The target is ubiquitinyl hydrolase 1 from Adineta steineri.

Target sequence: MWDPVSSGSDCSIWDMSQLVDQAIDTLCKIFTEAAETVNDAPLSEFKQNNPSREQSSIIIDLFRIRTESAVTCLEFGTRDANEETTYCLPLSLGNESEVPLNKLVNDFLKEELLDGLYYCSNCQELRSAKQKTSICHPLPPVIIIQLKRFTFDETNEKLNALVEYPLESLKVLNDDNSFYDLVAVSNHTGNLIGGHYTTYAKNDEDKAWYPFDDDRICEITDEKDIVTKNAYILVYVKRM

Starting binder sequence: NDEEDSALALELDNLIFRRNGEIAKKARDEGVPPEKMMKIRLTNRLFEASYIYLMKSGEIRFTLEEVEALLDKIEEHLSQ

Co-folded model of the target and the binder:
């Protein structure tokens, strides 16, 4: 377990689901409050009588990922499935020095034998079982991908694999013809205790990439400089 | 009018890009802790992604005043 005082800053960075939830919640509040303050916005006045939940729902739906986690008992094939809502897609890294993003997505979705025994309520005994996660349709317009670079085990290591993520035309599911384009990358360099956090973002109008480390923004002209070992969050937007 | 829509879209994209950078820089210059900087940067990126989709899909037709109000609120919330 990480020291609470030191880990307050570093543990927060590596608990991406909470960070994503907080960011989305902030956006919902921002949209609601701005709608209430815009001078010549009839919707703002109407929204006072029709709560901001409509605008909050629009923002939440931009990121909502519905998943199904299913465990199948190998004795009789009894399936126990649960649907969940999440707001980012957490992808585990292996020990490879380089790996395509699609392989990580496929690993997230593939059926795996559970590492140990599972209590099957149908058998009322511990059994071998398989687990599979599925992403339910429809995919949200904005997909946030978390690359899980922190091992939370005894080694407490940061994984530095190069994830080869496409800048354009990501296809998340084989049975979905939607394509997604990368618009932002969040980066971290250094170790778990500290380091440097930066962001690369694509300007939608000129399609050029820029680092957001400070206000001196120089275009990133080489794609190899965008796809780095430092990426831990990827933001993809559905192509329309 | 297509020319007016294109000019507005360019103006809004440039405004959002500049203001998000300025918000993050101000927070860094003020010495905001690393975990709060992460929240600021992520919130800014998700705002930009939201804007891109909502504007292009036509679900929301943003005005300059609305985008400025959103950016002011982002700065306000992230300063806390």
């Amino acid at each position: 377990m990480w020291d609470p005082v030191s880990s307050g800053s570093d543990c927060s960075i590596w608990d991406m689901s909470q960070l994503v939830d907080q960011a989305i919640d902030t956006l919902c509040k921002i949209f609601t409050e701005a709608a209430e303050t815009v001078n010549d916005a009839p919707l703002s006045e109407f929204k006072q009588n029709n709560p901001s939940r409509e605008q909050s729902s629009i923002i939440i739906d931009l990121f909502r990922i519905r998943t199904e986690s299913a465990v199948t008992c190998l004795e009789f094939g009894t399936r126990d499935a649960n649907e969940e809502t999440t707001y980012c897609l957490p992808l585990s890294l292996g020990n490879e020095s380089e790996v395509p993003l699609n392989k990580l997505v496929n690993d997230f979705l593939k059926e795996e034998l559970l590492d140990g025994l599972y209590y099957c309520s149908n058998c009322q005994e511990l059994r071998s079982a398989k687990q599979k996660t599925s992403i339910c349709h429809p995919l949200p317009p904005v997909i946030i991908i978390q690359l899980k670079r922190f091992t939370f085990d005894e080694t407490n290591e940061k994984l530095n694999a190069l994830v080869e993520y496409p800048l354009e035309s990501l296809k998340v599911l084989n049975d979905d013809n939607s394509f997604y384009d990368l618009v932002a990358v969040s980066n971290h360099t250094g170790n778990l205790i500290g380091g440097h956090y930066t962001t690369y973002a694509k300007n939608d109008e000129d399609k050029a990439w820029y680092p957001f480390d400070d206000d001196r923004i120089c275009e990133i002209t080489d794609e190899k400089d965008i796809v780095t070992k430092n990426a831990y969050i990827l933001v993809y937007v559905k192509r329309m | 009018n297509d020319e007016e829509d294109s000019a507005l879209a360019l103006e809004l994209d440039n405004l959002i890009f500049r203001r998000n950078g300025e918000i993050a820089k101000k927070a860094r210059d003020e010495g905001v802790p690393p975990e709060k900087m992460m929240k600021i940067r992520l919130t800014n990126r998700l705002f930009e992604a939201s804007y891109i989709y909502l504007m292009k899909s036509g679900e929301i037709r943003f005005t300059l005043e609305e985008v400025e109000a959103l950016l002011d609120k982002i700065e306000e919330h992230l300063s806390q």

Every structure and every effect on binding described here is a computed prediction, not a measurement.

Our first mutant carries P34N, E35Q and M38F, all in the binder's second helix, and its predicted affinity is lower than that of the starting design, which remains the incumbent. Asn34 and Gln35 form hydrogen bonds to the target backbone at Tyr197 and Cys11. Phe38 keeps methionine's contacts with target Leu19, Tyr197 and Tyr232, but trades Ile13 for Ser186. A rigid ring may fit here less well than a flexible chain, though the edits cannot be separated.

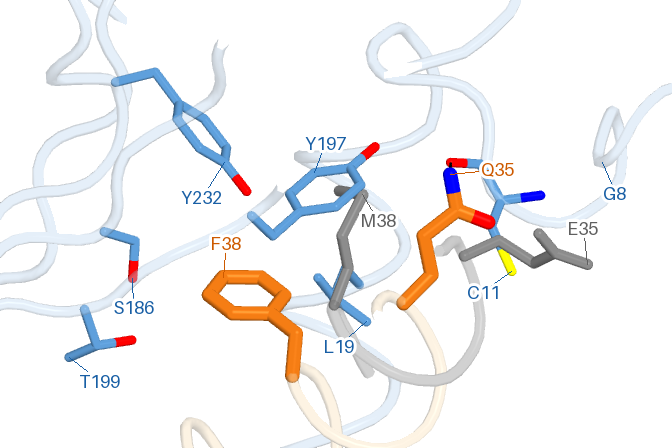
M38F and E35Q near target Cys11, Leu19, Tyr197 and Tyr232, with the old binder laid onto the new pose, old side chains gray, new ones orange and target residues blue. These views use one predicted model apiece and draw its polar contacts as dashes; the discussion ignores those that don't recur across predictions.

Next come N14H, K39T and F47Y, and predicted affinity is much lower. In the second helix, Lys39 lies against target Leu19 and Gln22, which the shorter threonine hardly reaches. Tyr47 keeps phenylalanine's partners, target Leu27 and Phe31, but may pay for bringing a hydroxyl among them. In the first helix, His14 loses asparagine's faint contact with target Asn203.

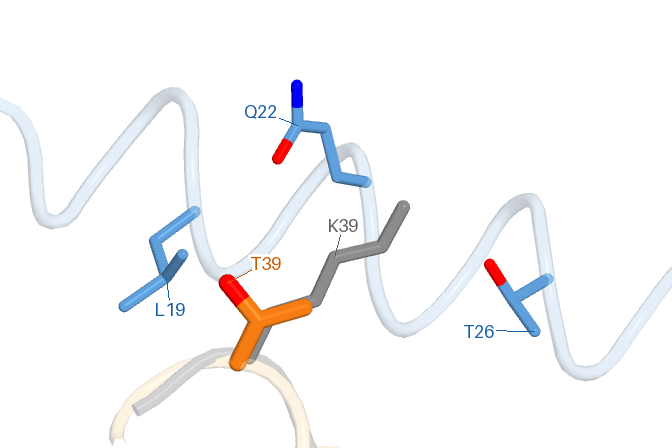
K39T beside target Leu19, Gln22 and Thr26.

Pairing P34L with T43W is computed to be strongly unfavorable. Thr43 touches target Leu27, and tryptophan spreads onto Ala23, Thr26 and Ile30 as well. Meanwhile Leu34 nearly lets go of target Tyr197, and binder Met38, Lys39 and Leu42 lose contacts. Perhaps the large ring wedges the helices apart.

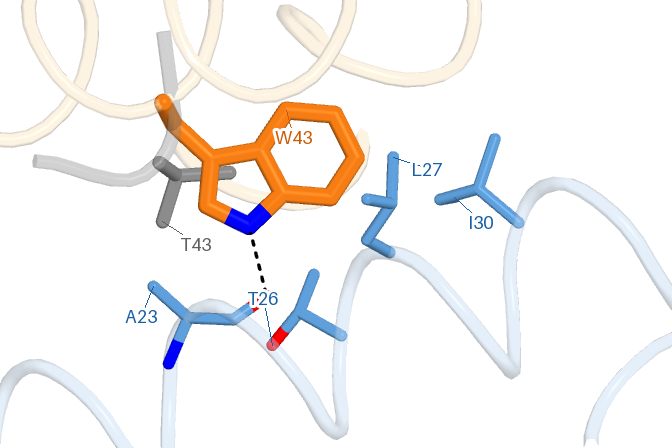
T43W against target Ala23, Thr26, Leu27 and Ile30.

With F47H, F62I and I74V, predicted affinity is far lower. His47 still meets target Leu27 and Phe31, and Val74 in the third helix still meets Ile30, but the loop residue Ile62 leaves Phe31. Together, the edits probably give this oily patch a thinner, more polar cover.

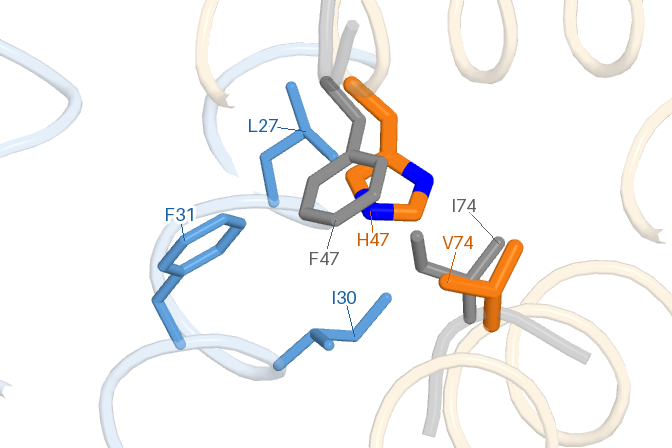
F47H and I74V facing target Leu27, Ile30 and Phe31.

Swapping two arginines in the second helix, R41K and R45K, is computed to be unfavorable. Position 41 exchanges its hydrogen bond to the backbone of target Tyr197 for a salt bridge with Asp213. Lys45 stays on target Ala184, Ala201 and Phe212 but loses Thr199. Keeping the charge evidently does not preserve the fit.

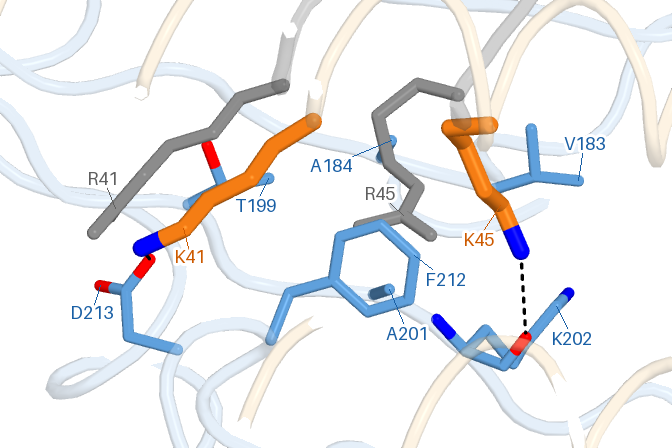
R41K and R45K near target Ala184, Thr199, Ala201, Phe212 and Asp213.

The single edit R41P gives lower predicted affinity. Arginine's hydrogen bond to target Tyr197 disappears, proline finds no lasting partner, and the binder shifts on the target. Proline also lacks the backbone NH that a helix relies on, so distortion may add to the cost.

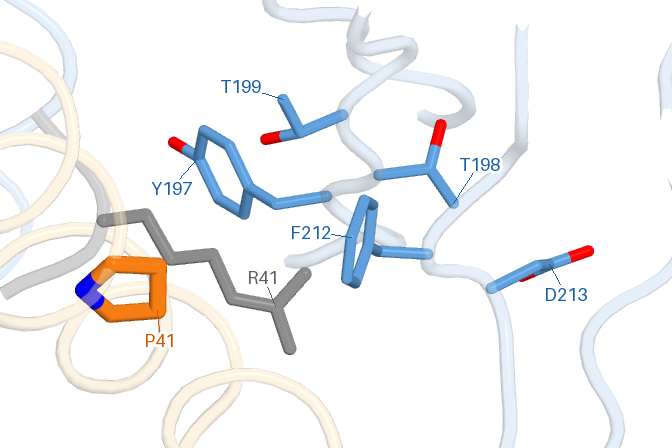
R41P near target Tyr197, Thr199 and Asp213.

For L70S, in the third helix, predicted affinity is much lower. Leucine nestles among target Ile30, Phe31 and Ala34, whereas serine only grazes Ile30, and the binder moves. Since this edit stands alone, it argues that the patch needs a substantial nonpolar side chain.

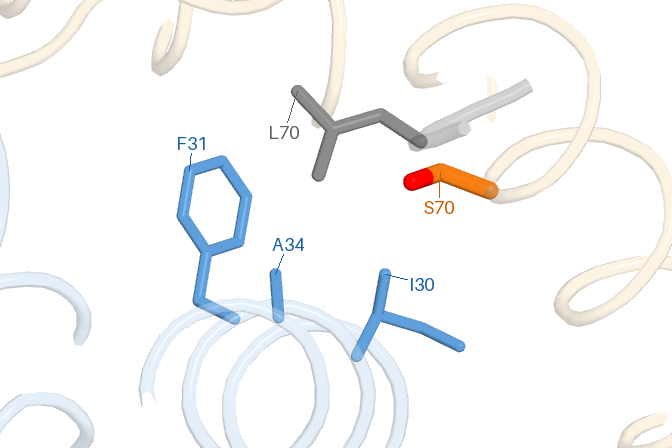
L70S opposite target Ile30, Phe31 and Ala34.

Now take F62I by itself, which is computed to be unfavorable. The binder's loop gives up target Phe31 and touches Leu43 instead, apparently a poor substitute for the contact between aromatic rings. The loss is smaller than when F47H and I74V come along, suggesting that one or both of those cost something too.

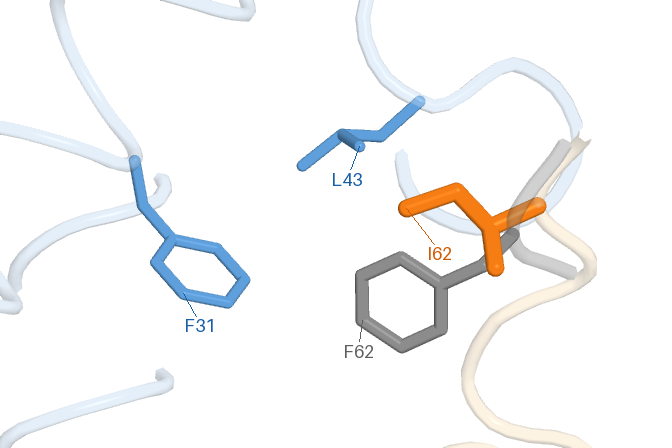
F62I with target Phe31 and Leu43.

E35H leaves predicted affinity about the same, and the incumbent stays. Glutamate only brushes target Ser12, while histidine rests on Trp2. This end of the second helix seems peripheral, so a new contact here may be worth little.

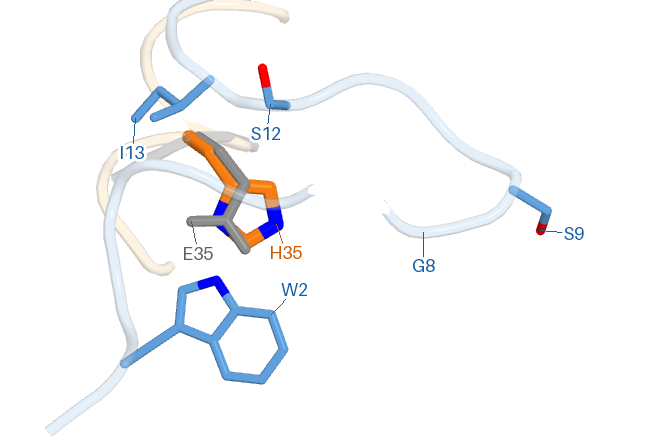
E35H near target Trp2 and Ser12.

When E35N is combined with M38L, predicted affinity is lower. Asn35 picks up target Ile13, but Leu38 loses both Ile13 and Tyr232, keeping Leu19 and Tyr197. Methionine's longer reach may matter, although binder Phe17 also changes partners and neither edit is isolated.

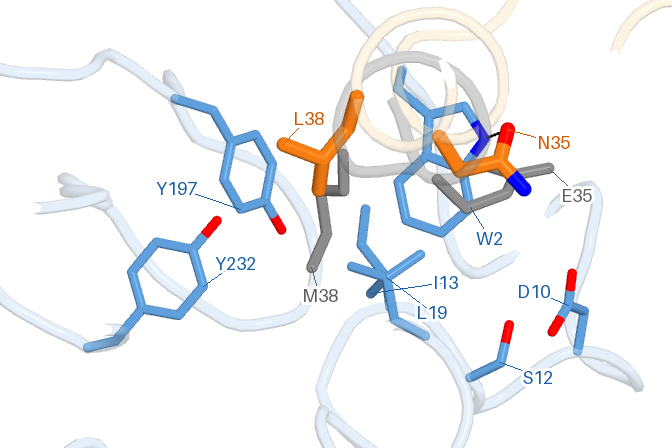
M38L and E35N among target Ile13, Leu19, Tyr197 and Tyr232.

N20I, in the first helix, is computed to be favorable, and this mutant becomes the incumbent. Asparagine scarcely meets target Phe212, whereas isoleucine sits against the ring. A nonpolar partner for that aromatic surface plausibly outweighs the contacts that binder Met38 and Leu42 give up.

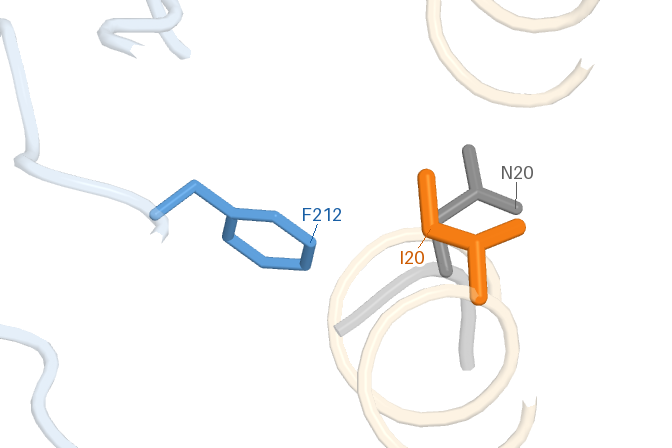
N20I beside target Phe212.

Add E48W and E59I, and predicted affinity is higher, so both are carried forward. Neither glutamate has a steady target contact. Trp48, in the second helix, lies across target Val183, Lys202, Asn203 and Phe212 and forms a hydrogen bond to the Lys202 backbone. Ile59, in the loop, merely skims target Glu45. Tryptophan, with its broad ring and NH donor, is the likelier source of the gain, though it is not tested alone.

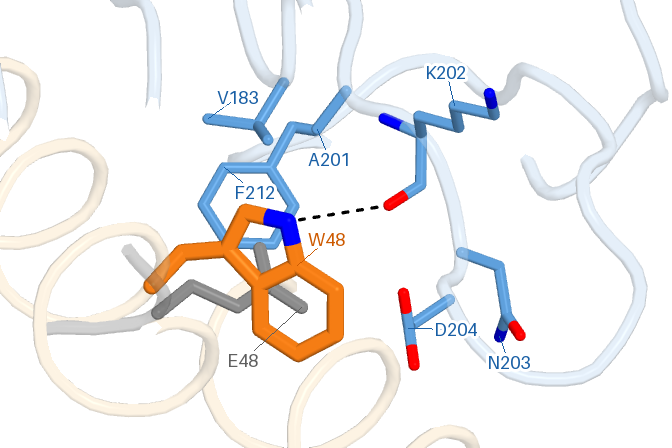
E48W among target Val183, Lys202, Asn203 and Phe212.

R28E, R45I and L64R together are computed to be favorable, making a new incumbent. Arg45 touches target Ala184 and forms hydrogen bonds to Ser186 and Thr199; isoleucine forgoes those bonds and settles against Ala184, Thr199, Phe212 and Val235. This largely nonpolar site may prefer an uncharged occupant to arginine or lysine. Position 28, in the first helix, loses its hydrogen bond to the backbone of target Asp213, and position 64, in the third, has no stable target contact either way. The credit cannot be divided.

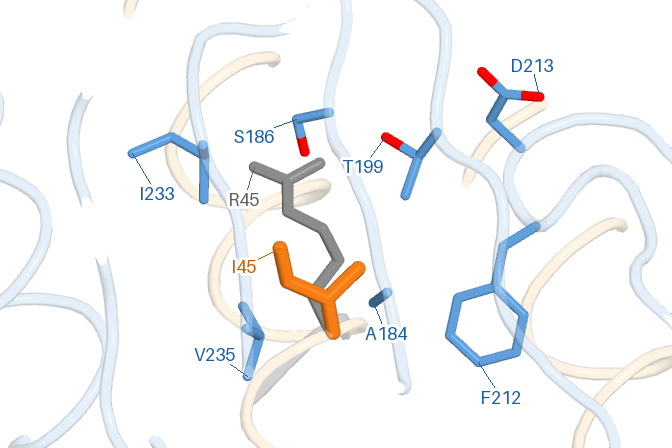
R45I among target Ala184, Ser186, Thr199, Phe212 and Val235.

The first-helix edits I20K, E22Q and A24L bring lower predicted affinity. Lys20 still touches target Phe212 and adds a hydrogen bond to the Asp214 backbone. Gln22, like glutamate, only brushes target Asp215, and Leu24 takes alanine's place on Asp213. However, binder Asn44 and Ile45 lose Phe212, so the added bulk may disturb the packing around that ring.

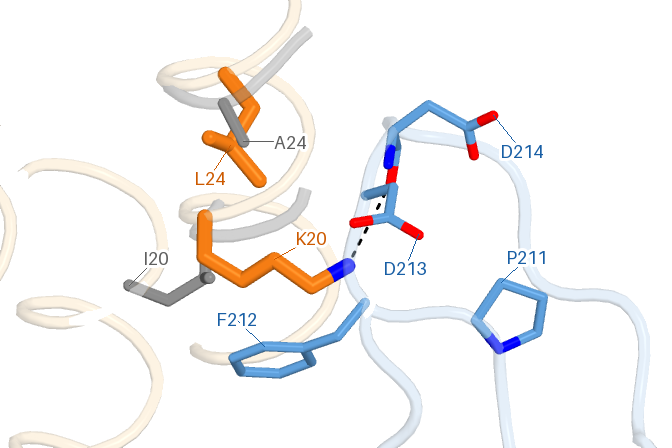
I20K and A24L near target Phe212, Asp213 and Asp214.

The mutant with G21H, W48F and K56R is computed to be unfavorable. His21, in the first helix, gains a hydrogen bond to the backbone of target Asp214. Phe48 keeps target Lys202 and Phe212 and adds Ala201, but loses Val183, Asn203, Asp204 and tryptophan's hydrogen bond. Arg56, in the second helix, retains the salt bridge to target Asp204 but leaves Met240. The result fits an important role for Trp48 without proving it.

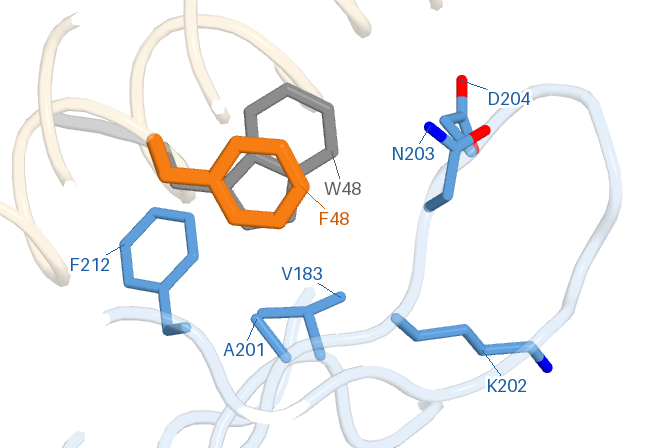
W48F near target Val183, Ala201, Lys202 and Phe212.

With R18G, A49F and I59V, predicted affinity is lower. Ala49 fits against target Val142, while phenylalanine turns toward Val183 and Ala201, perhaps for lack of room. Gly18 loses arginine's faint contact with target Ile217 and may loosen the first helix. Val59 gains a contact with target Phe46, but the incumbent stands.

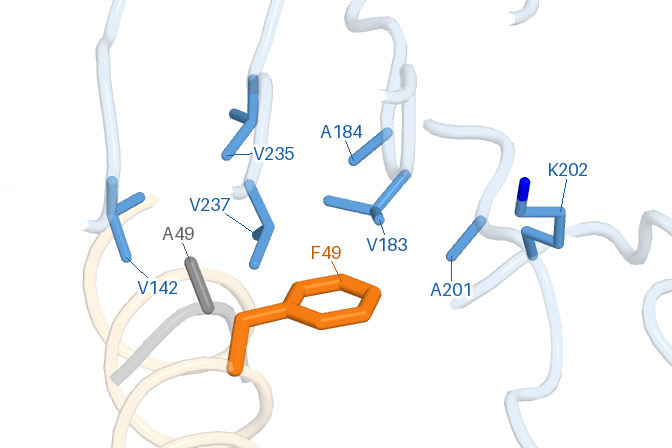
A49F among target Val142, Val183 and Ala201.

The best design overall therefore carries N20I, R28E, R45I, E48W, E59I and L64R. Its predicted affinity is far higher than that of the starting design, and its interface is modelled with confidence.

Final binder sequence: NDEEDSALALELDNLIFRRIGEIAKKAEDEGVPPEKMMKIRLTNILFWASYIYLMKSGIIRFTREEVEALLDKIEEHLSQ

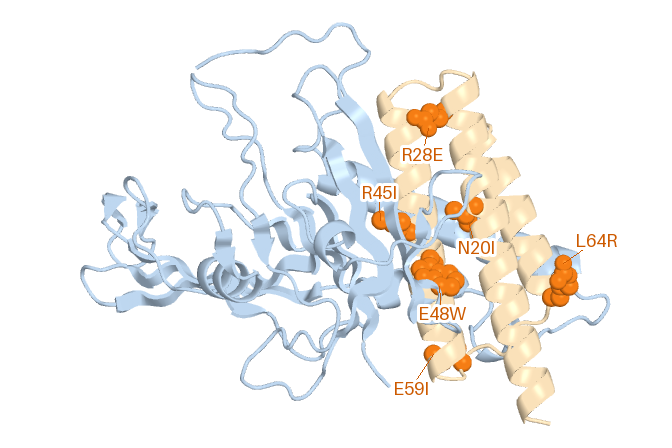
The final complex, with the target pale blue, the binder pale orange and side chains that differ from the start as orange spheres.

So what does this target want? The predictions favor nonpolar cover for two regions. Around target Phe212 and the neighboring strands, they favor binder Ile20, Ile45 and Trp48 alongside Phe17, with tryptophan also bonding to the target backbone. Around target Leu27, Ile30, Phe31 and Ala34, they favor an aromatic ring at binder position 62 and leucine at 70, supported by Phe47 and Ile74. Single edits back the choices at 20, 62 and 70; the others are inferred from combinations or contacts.

The second helix ties these regions together. Its Leu42, Leu46 and Tyr53 make nonpolar contacts but are never varied. The predictions lean toward keeping flexible Met38, long Lys39 and Arg41, small residues at 43 and 49, and Lys56 opposite target Asp204.

They disfavor proline at 41 and serine at 70 and, less certainly, polar rings at 47 or extra bulk where small residues already fit. Several mutants gain a hydrogen bond or salt bridge and still have lower predicted affinity, so the predictions favor keeping the nonpolar fit intact before adding polar contacts.